User: The target is a MoaD/ThiS family protein from Chloroflexota, or possibly one domain of it, and the binder is a nanobody. Where do they meet?

Target: MIEITLKFTGEMWARVGIYQTAFEFEGATLGDLLQTIFARYNVRDLVLDANDQFIFRSGVLVNGRSAKYLGGLAAPIHDGAEVILMRPSIGAM

Starting nanobody: QVQLVESGGGLVQAGGSLRLSCAASGSTSSISMMGWYRQAPGKQRELVAAILSSGIINYADSVKGRFTLSRDNAKNTVYLQMNSLKPEDTAVYYCNVFTDGSYWGQGTQVTVSS

Structure prediction before any mutation:
């Protein structure tokens, strides 16, 4: 069981209605974490496309670094990590 | 659902080689990541090597130059060639695959004796 700080910004926040929560999951990877997040929050379509690839407009940060530099879905997630799901609003004037 | 079959572990002397194999079957129409992780007693599970659907391969620094990850897309199988093995490589090695979700193998023991 790993506990992290989970944050939602932009369209993620708009969809979920909370900015931050303590969040627990079983496993070891960003893929494990995302699977657990998607079971609880309706944000899968903002993070992964139909081919289970990261959506270009959306970001996942692990301890302030983009997950793409940490191995993407393969990135290890350790206890106490900060994870941010972000997606800037389209059409924000 | 996805099933993973891991093979290739065992006991080997330091300096030796092993090749691990992980074959994914079932609902495997879109695999976005396949990789190997390891866990020694009392330690957290750590990345060894993973390949993303883009073809990018990430290796842990401790295995670079000694381990090689490769994938056979037709068989949905990933291979980990482990050369110049050290006692510090002793661990249970787990296959992880992401497709519609995250799937883990049951693990295969690798033991490297001095």
């Amino acid at each position: 069981m790993i506990e992290i700080t989970l944050k939602f910004t932009g369209e993620m926040w708009a969809r979920v209605g909370i900015y931050q929560t303590a969040f627990e999951f079983e496993g070891a990877t960003l893929g494990d974490l995302l699977q657990t997040i998607f079971a609880r929050y309706n944000v899968r379509d903002l993070v992964l496309d139909a081919n289970d690839q990261f959506i270009f407009r959306s970001g996942v940060l692990v301890n302030g670094r983009s997950a793409k530099y940490l191995g993407g879905l393969a990135a290890p997630i350790h206890d106490g990590a900060e994870v941010i799901l972000m997606r800037p609003s389209i059409g924000a004037m | 659902q996805v099933q993973l079959v891991e093979s290739g572990g065992g006991l080997v002397q330091a300096g030796g080689s092993l090749r691990l194999s992980c074959a994914a079957s079932g609902s495997t129409s879109s695999i976005s990541m396949m990789g190997w992780y390891r866990q020694a007693p009392g330690k957290q599970r750590e990345l060894v090597a993973a390949i993303l659907s883009s073809g990018i391969i990430n290796y842990a620094d401790s295995v670079k130059g000694r381990f090689t990850l490769s994938r056979d897309n037709a068989k949905n199988t990933v291979y980990l060639q482990m050369n110049s093995l050290k006692p510090e490589d002793t661990a249970v090695y787990y296959c992880n695959v992401f497709t519609d979700g995250s799937y883990w193998g049951q693990g295969t023991q690798v033991t490297v004796s001095s």

Advisor: The site spans the target's helical Gly31, Asp32, Gln35 and Arg44, and loops including Ala28, Thr29, Asp52, Leu73 and Ala74. Numbering is sequential along each chain, not an antibody scheme. Every structure and every gain, loss or neutral effect here is computed, not measured. Each mutant is compared with the parent, the best nanobody so far.

User: What do Phe98Glu and Ser102Thr do together in CDR3?

Advisor: Predicted affinity decreases sharply, and no reliable complex emerges. The parent's Phe98 rests against target Gly31, Leu48 and Leu73, while its Ser102 hydrogen-bonds to target Asp32 and Gln35. A charge beside leucines seems unfavorable, though threonine's extra methyl could also contribute.

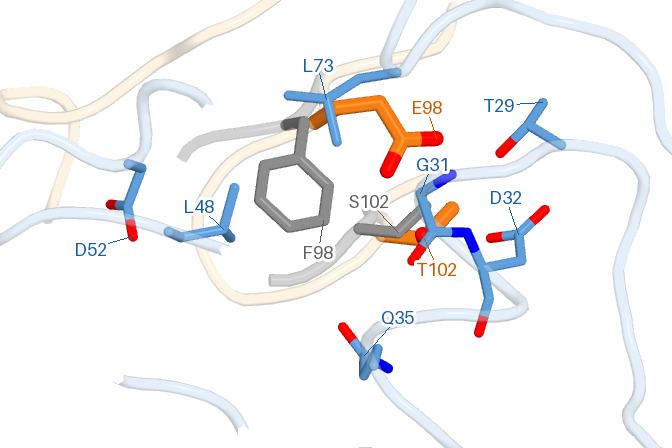
Phe98Glu and Ser102Thr near target Gly31, Asp32 and Leu73, with old side chains gray, new ones orange and target residues blue. Here and below, any dashes link polar atoms that lie close in one sampled model; the description keeps to bonds found in a majority of the models.

User: And Ser30Tyr with Phe98Met?

Advisor: Predicted binding is greatly reduced, with the docking uncertain. Ser30 in CDR1 only grazes target Asn51 and Asp52. Methionine keeps position 98 hydrophobic but lacks the flat ring; either substitution could be responsible.

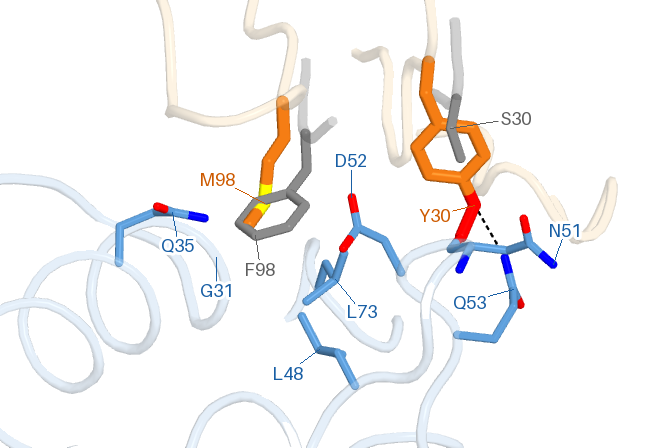
Ser30Tyr and Phe98Met with target Gly31, Leu48, Asn51 and Asp52.

User: What about Ser30Asn with Asn96Val?

Advisor: The pair is predicted to be very damaging, leaving no dependable pose. Like Ser30, CDR3's Asn96 makes only marginal contact, in its case with target Thr29 and Asp32, so the contacts do not explain the loss.

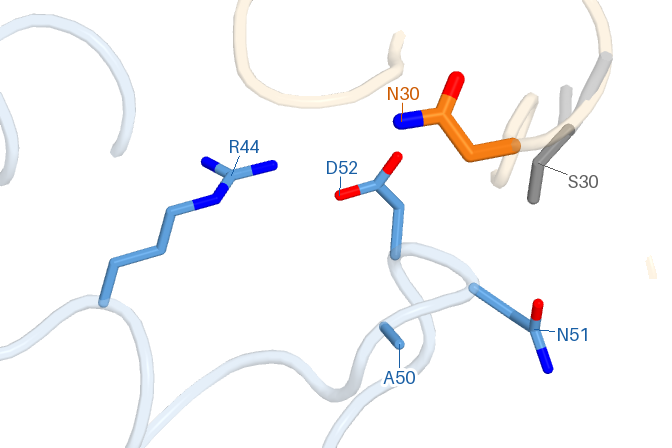
Ser30Asn near target Asn51 and Asp52.

User: Asn96Tyr alone?

Advisor: Predicted affinity decreases steeply, and the nanobody cannot be placed reliably. Position 96 evidently matters despite its faint contacts, perhaps by supporting the shape of CDR3.

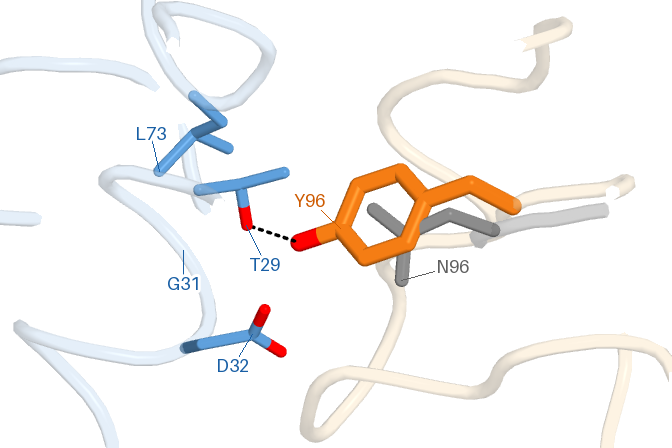
Asn96Tyr near target Thr29 and Asp32.

User: How does Thr99Arg with Ser102Asn fare?

Advisor: Predicted binding is strongly reduced, without a trustworthy complex. Thr99 brushes target Arg44 and Asp52, so arginine there could meet either charge. Asparagine may disrupt Ser102's hydrogen bond to target Asp32, but the effects cannot be separated.

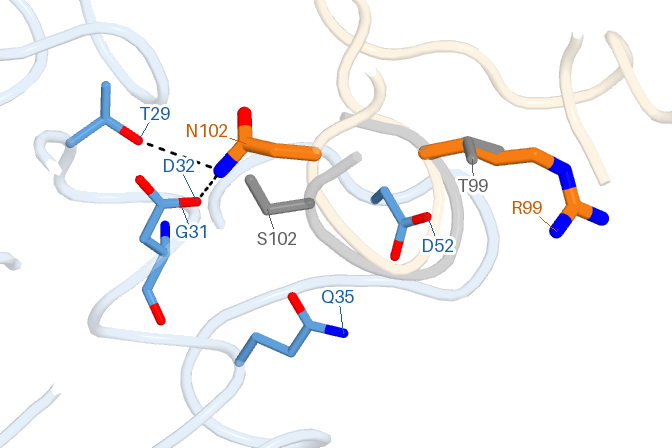
Thr99Arg and Ser102Asn with target Asp32, Gln35 and Asp52.

User: What about Leu52Phe in CDR2?

Advisor: It is predicted to be highly damaging, with no settled pose. The binder's Leu52 hardly reaches target Gly71. A ring might disturb the loop, but the contacts give no clear reason.

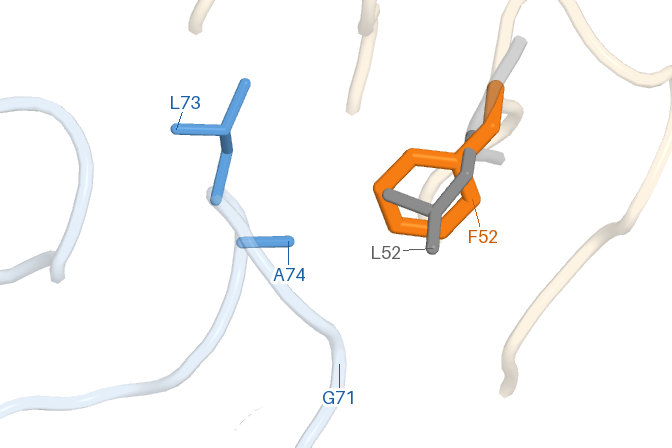
Leu52Phe near target Gly71, Leu73 and Ala74.

User: Ser53Asn with Phe98Met?

Advisor: Predicted affinity decreases greatly, and docking is unresolved. The parent's Ser53, in CDR2, hydrogen-bonds to target Gln53. Both mutants carrying Met98 fare badly, casting suspicion on it without isolating it.

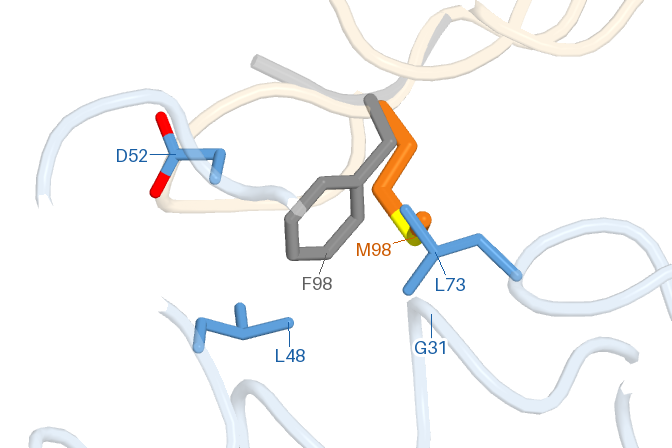
Phe98Met near target Gly31, Leu48 and Leu73.

User: Ser30His with Ser102Asn?

Advisor: Predicted binding is much reduced, and the pose is unreliable. Both serines give way to larger polar groups. Ser102 has more contacts to lose, against target Asp32 and Gln35, although Ser30 may matter too.

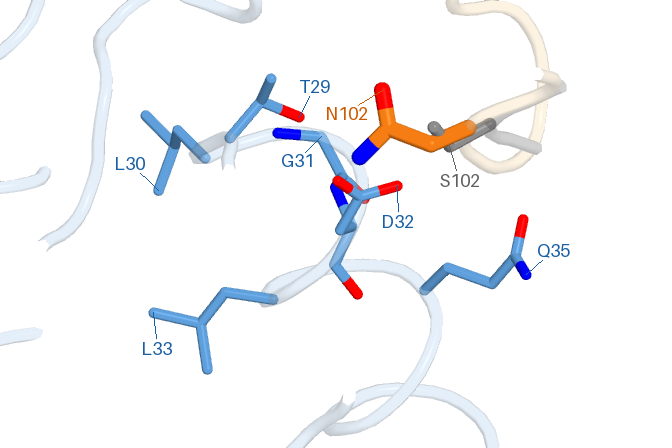
Ser102Asn near target Asp32 and Gln35.

User: What does Phe98Ser do by itself?

Advisor: It is predicted to be severely damaging, yielding no credible complex. Serine is probably too small and polar to cover target Gly31, Leu48 and Leu73. This isolates position 98 and fits a need for its aromatic ring.

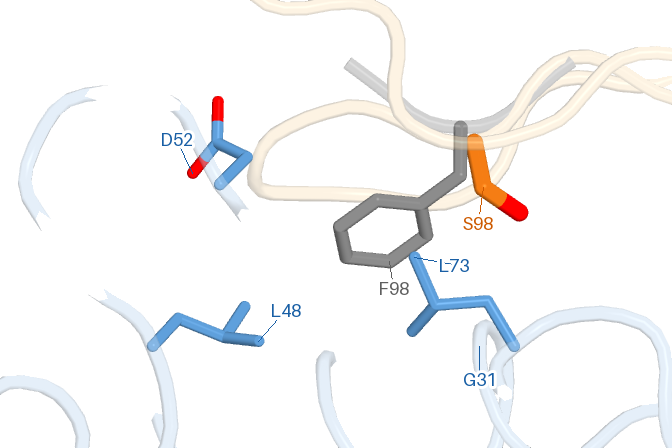
Phe98Ser near target Gly31, Leu48 and Leu73.

User: And Ser32Arg with Ser53Arg?

Advisor: Predicted affinity increases, and this mutant becomes the parent. In CDR1, Ser32 hydrogen-bonds to the backbone of target Asp52; Arg32 instead forms a salt bridge with that residue, despite lying near the target's positive Arg44. Arg53 gives up the bond to target Gln53 and only skims target Ala50 and Asn51.

The pose also shifts: the binder's Asp100 gains a backbone hydrogen bond to target Gln35, while its Phe98 leaves target Leu48 and its Gln44 loses a bond to target His78. The salt bridge plausibly helps, but neither arginine is tested alone.

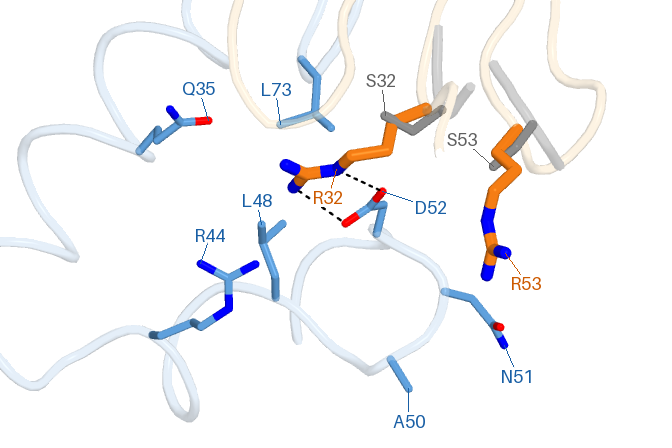
Ser32Arg and Ser53Arg with target Arg44, Asn51 and Asp52, the old binder overlaid on the new pose.

User: What about Ala50Pro with Ile56Val?

Advisor: Predicted binding is heavily reduced, with no firm placement. These CDR2 residues make only glancing contact with target Ala74 and Gln53, respectively. Proline might distort the backbone, which the contacts cannot confirm.

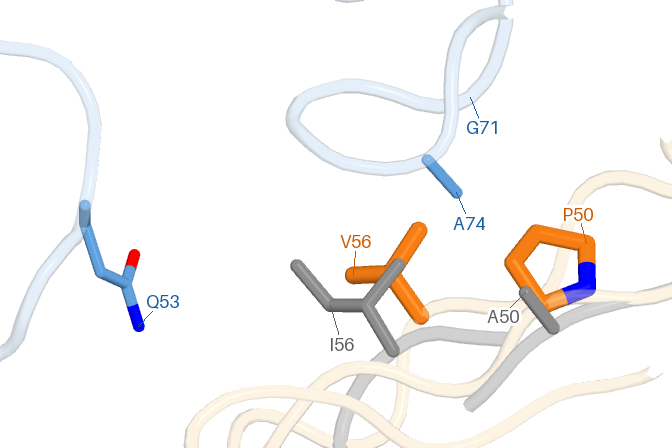
Ala50Pro and Ile56Val with target Gln53, Gly71 and Ala74.

User: Asn96Leu with Asp100Gln?

Advisor: Predicted affinity decreases substantially. Leu96 grazes target Thr29 as asparagine does, and Gln100 hydrogen-bonds to target Gln35 in place of the backbone bond. However, the binder's framework Trp104 loses its packing against target Ala28 and Thr29, suggesting an indirect cost.

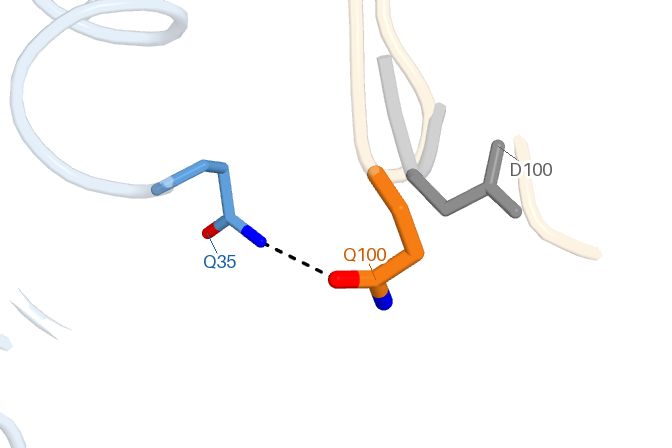
Asp100Gln beside target Gln35.

User: Arg32Phe with Asn58Glu?

Advisor: Together they are predicted to be very damaging, and the complex is uncertain. Phenylalanine cannot keep the salt bridge to target Asp52, and glutamate adds charge where CDR2's Asn58 rests on target Gly71. Either could hurt.

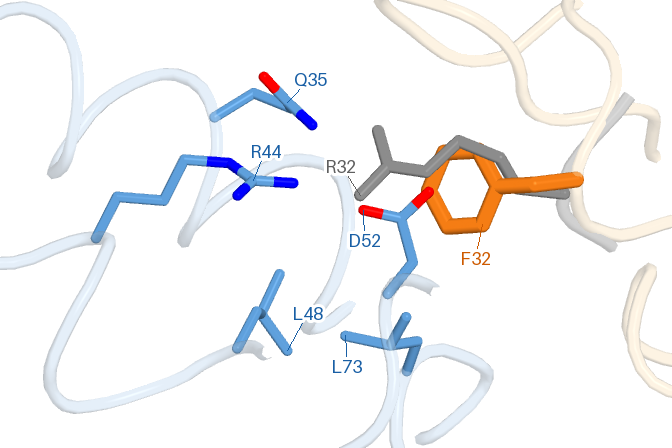
Arg32Phe near target Arg44, Asp52 and Leu73.

User: Arg32Lys with Phe98Lys?

Advisor: Predicted binding is sharply reduced, with no convincing pose. Lys32 retains the positive charge, but Lys98 replaces the ring lying against target Gly31 and Leu73. Given Phe98Ser, position 98 is the likelier cause.

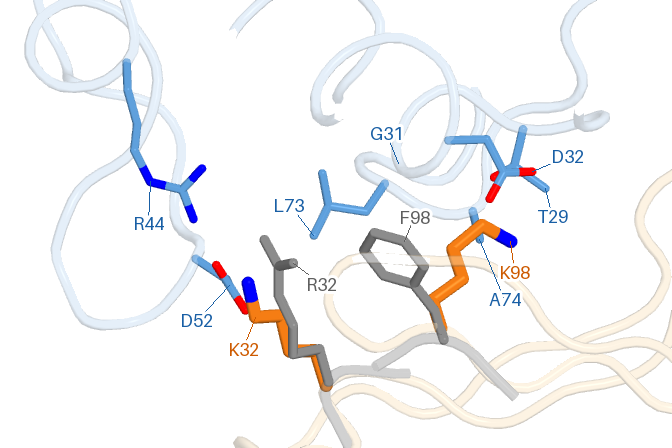
Arg32Lys and Phe98Lys with target Gly31, Asp52 and Leu73.

User: What does Ser54Phe do?

Advisor: Predicted binding is essentially unchanged, so the parent stays. Ser54 in CDR2 scarcely meets target Gln53. Phe54 leans on target Asn51, and the binder's Arg32 gains a hydrogen bond to target Gln35. A ring on this polar edge apparently adds little.

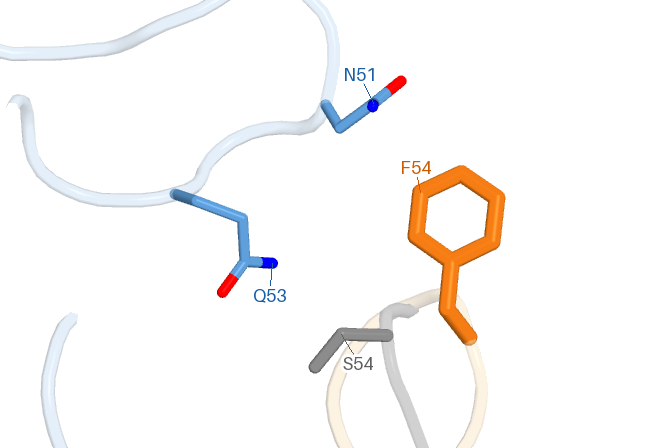
Ser54Phe near target Asn51 and Gln53.

User: And Met33Phe in CDR1?

Advisor: It is predicted to be advantageous and joins both arginines in the new parent. In the preceding parent, Met33 packs only against target Ala74; Phe33 also reaches target Thr29 and Leu73. The broad, rigid ring probably covers this largely nonpolar patch better.

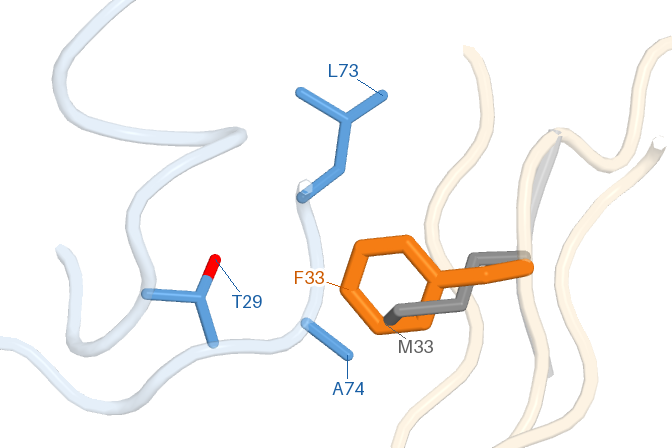
Met33Phe with target Thr29, Leu73 and Ala74.

User: Arg53Phe with Phe98Glu?

Advisor: Predicted affinity decreases drastically, and no pose is dependable. In this parent, Arg53 also forms a salt bridge with target Asp52. The mutant removes that charge and the ring over target Gly31, and Glu98 may be repelled by target Asp32.

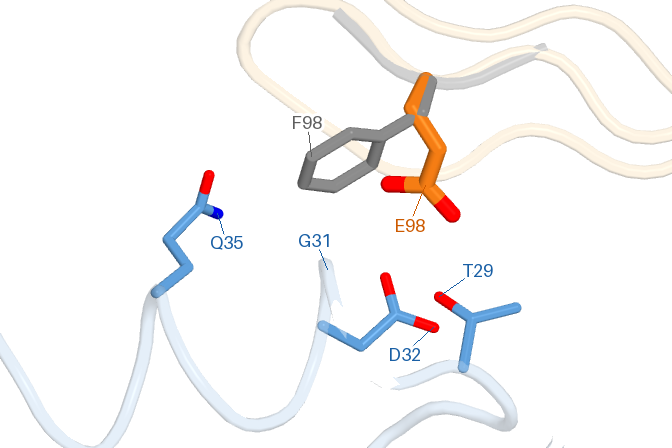
Phe98Glu near target Gly31, Asp32 and Gln35.

User: Arg32His with Asp100Asn?

Advisor: Predicted binding is greatly reduced. His32 hydrogen-bonds to target Asp52 and touches target Leu73, but the salt bridge disappears. Asn100 retains the backbone bond to target Gln35, which Phe98 now also contacts. Losing arginine's charge is a plausible cause, though Asn100 may contribute.

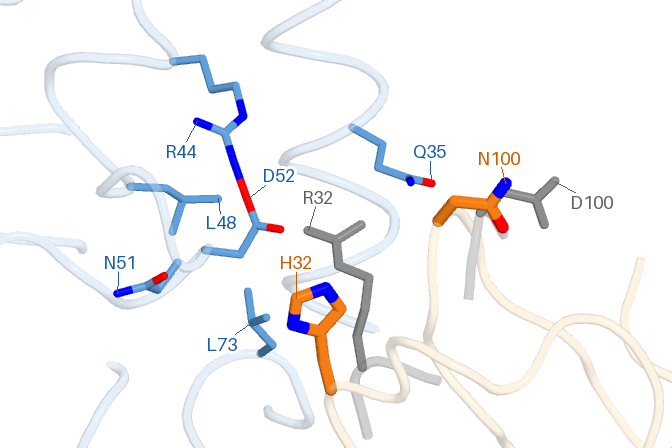
Arg32His and Asp100Asn with target Gln35, Arg44 and Asp52.

User: What about Phe33Gln?

Advisor: It is predicted to be highly damaging, with no reliable docking. A polar amide replaces the ring against target Thr29, Leu73 and Ala74. Since methionine falls between the two, hydrophobic coverage seems important here.

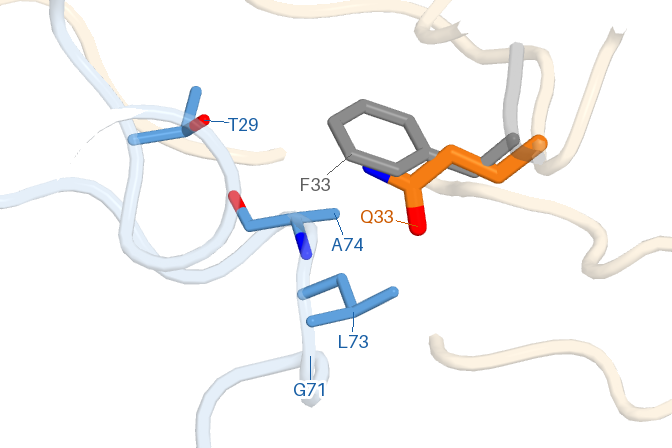
Phe33Gln near target Thr29, Leu73 and Ala74.

User: Which design is best overall?

Advisor: The one carrying Ser32Arg, Met33Phe and Ser53Arg. Its predicted binding is greatly improved over the start, and its interface is modelled with confidence.

Final nanobody: QVQLVESGGGLVQAGGSLRLSCAASGSTSSIRFMGWYRQAPGKQRELVAAILRSGIINYADSVKGRFTLSRDNAKNTVYLQMNSLKPEDTAVYYCNVFTDGSYWGQGTQVTVSS

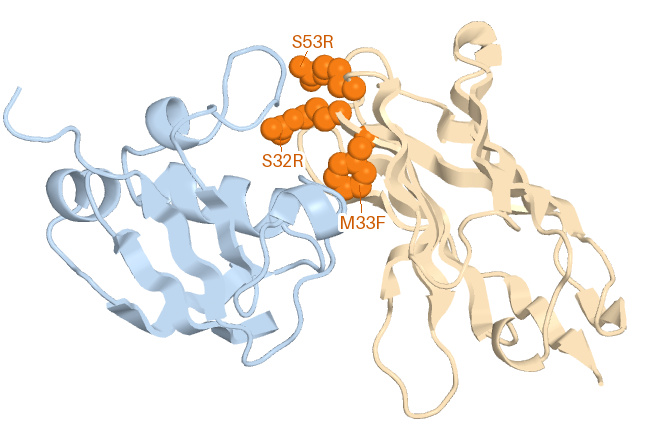
The final complex, with target pale blue, binder pale orange and the Ser32Arg, Met33Phe and Ser53Arg side chains as orange spheres.

User: What does this target want from a binder?

Advisor: The predictions favor arginines at binder positions 32 and 53, facing target Asp52, though their separate contributions are unresolved. They also favor phenylalanine at 33, covering target Thr29, Leu73 and Ala74, and at 98, over target Gly31.

Around that core, the model retains Ser102's hydrogen bond to target Asp32 and Asp100's backbone bond to target Gln35. The framework contributes too: Trp104 lies against target Ala28 and Thr29, Tyr37 bonds to the backbone of target Ala74, and Leu47 rests on target Pro76.

The predictions argue against polar or charged replacements for either phenylalanine, and against bulky rings at binder positions 52 and 96. Light contact does not make a position safe to change, and extra contact, as at 54, need not raise predicted affinity.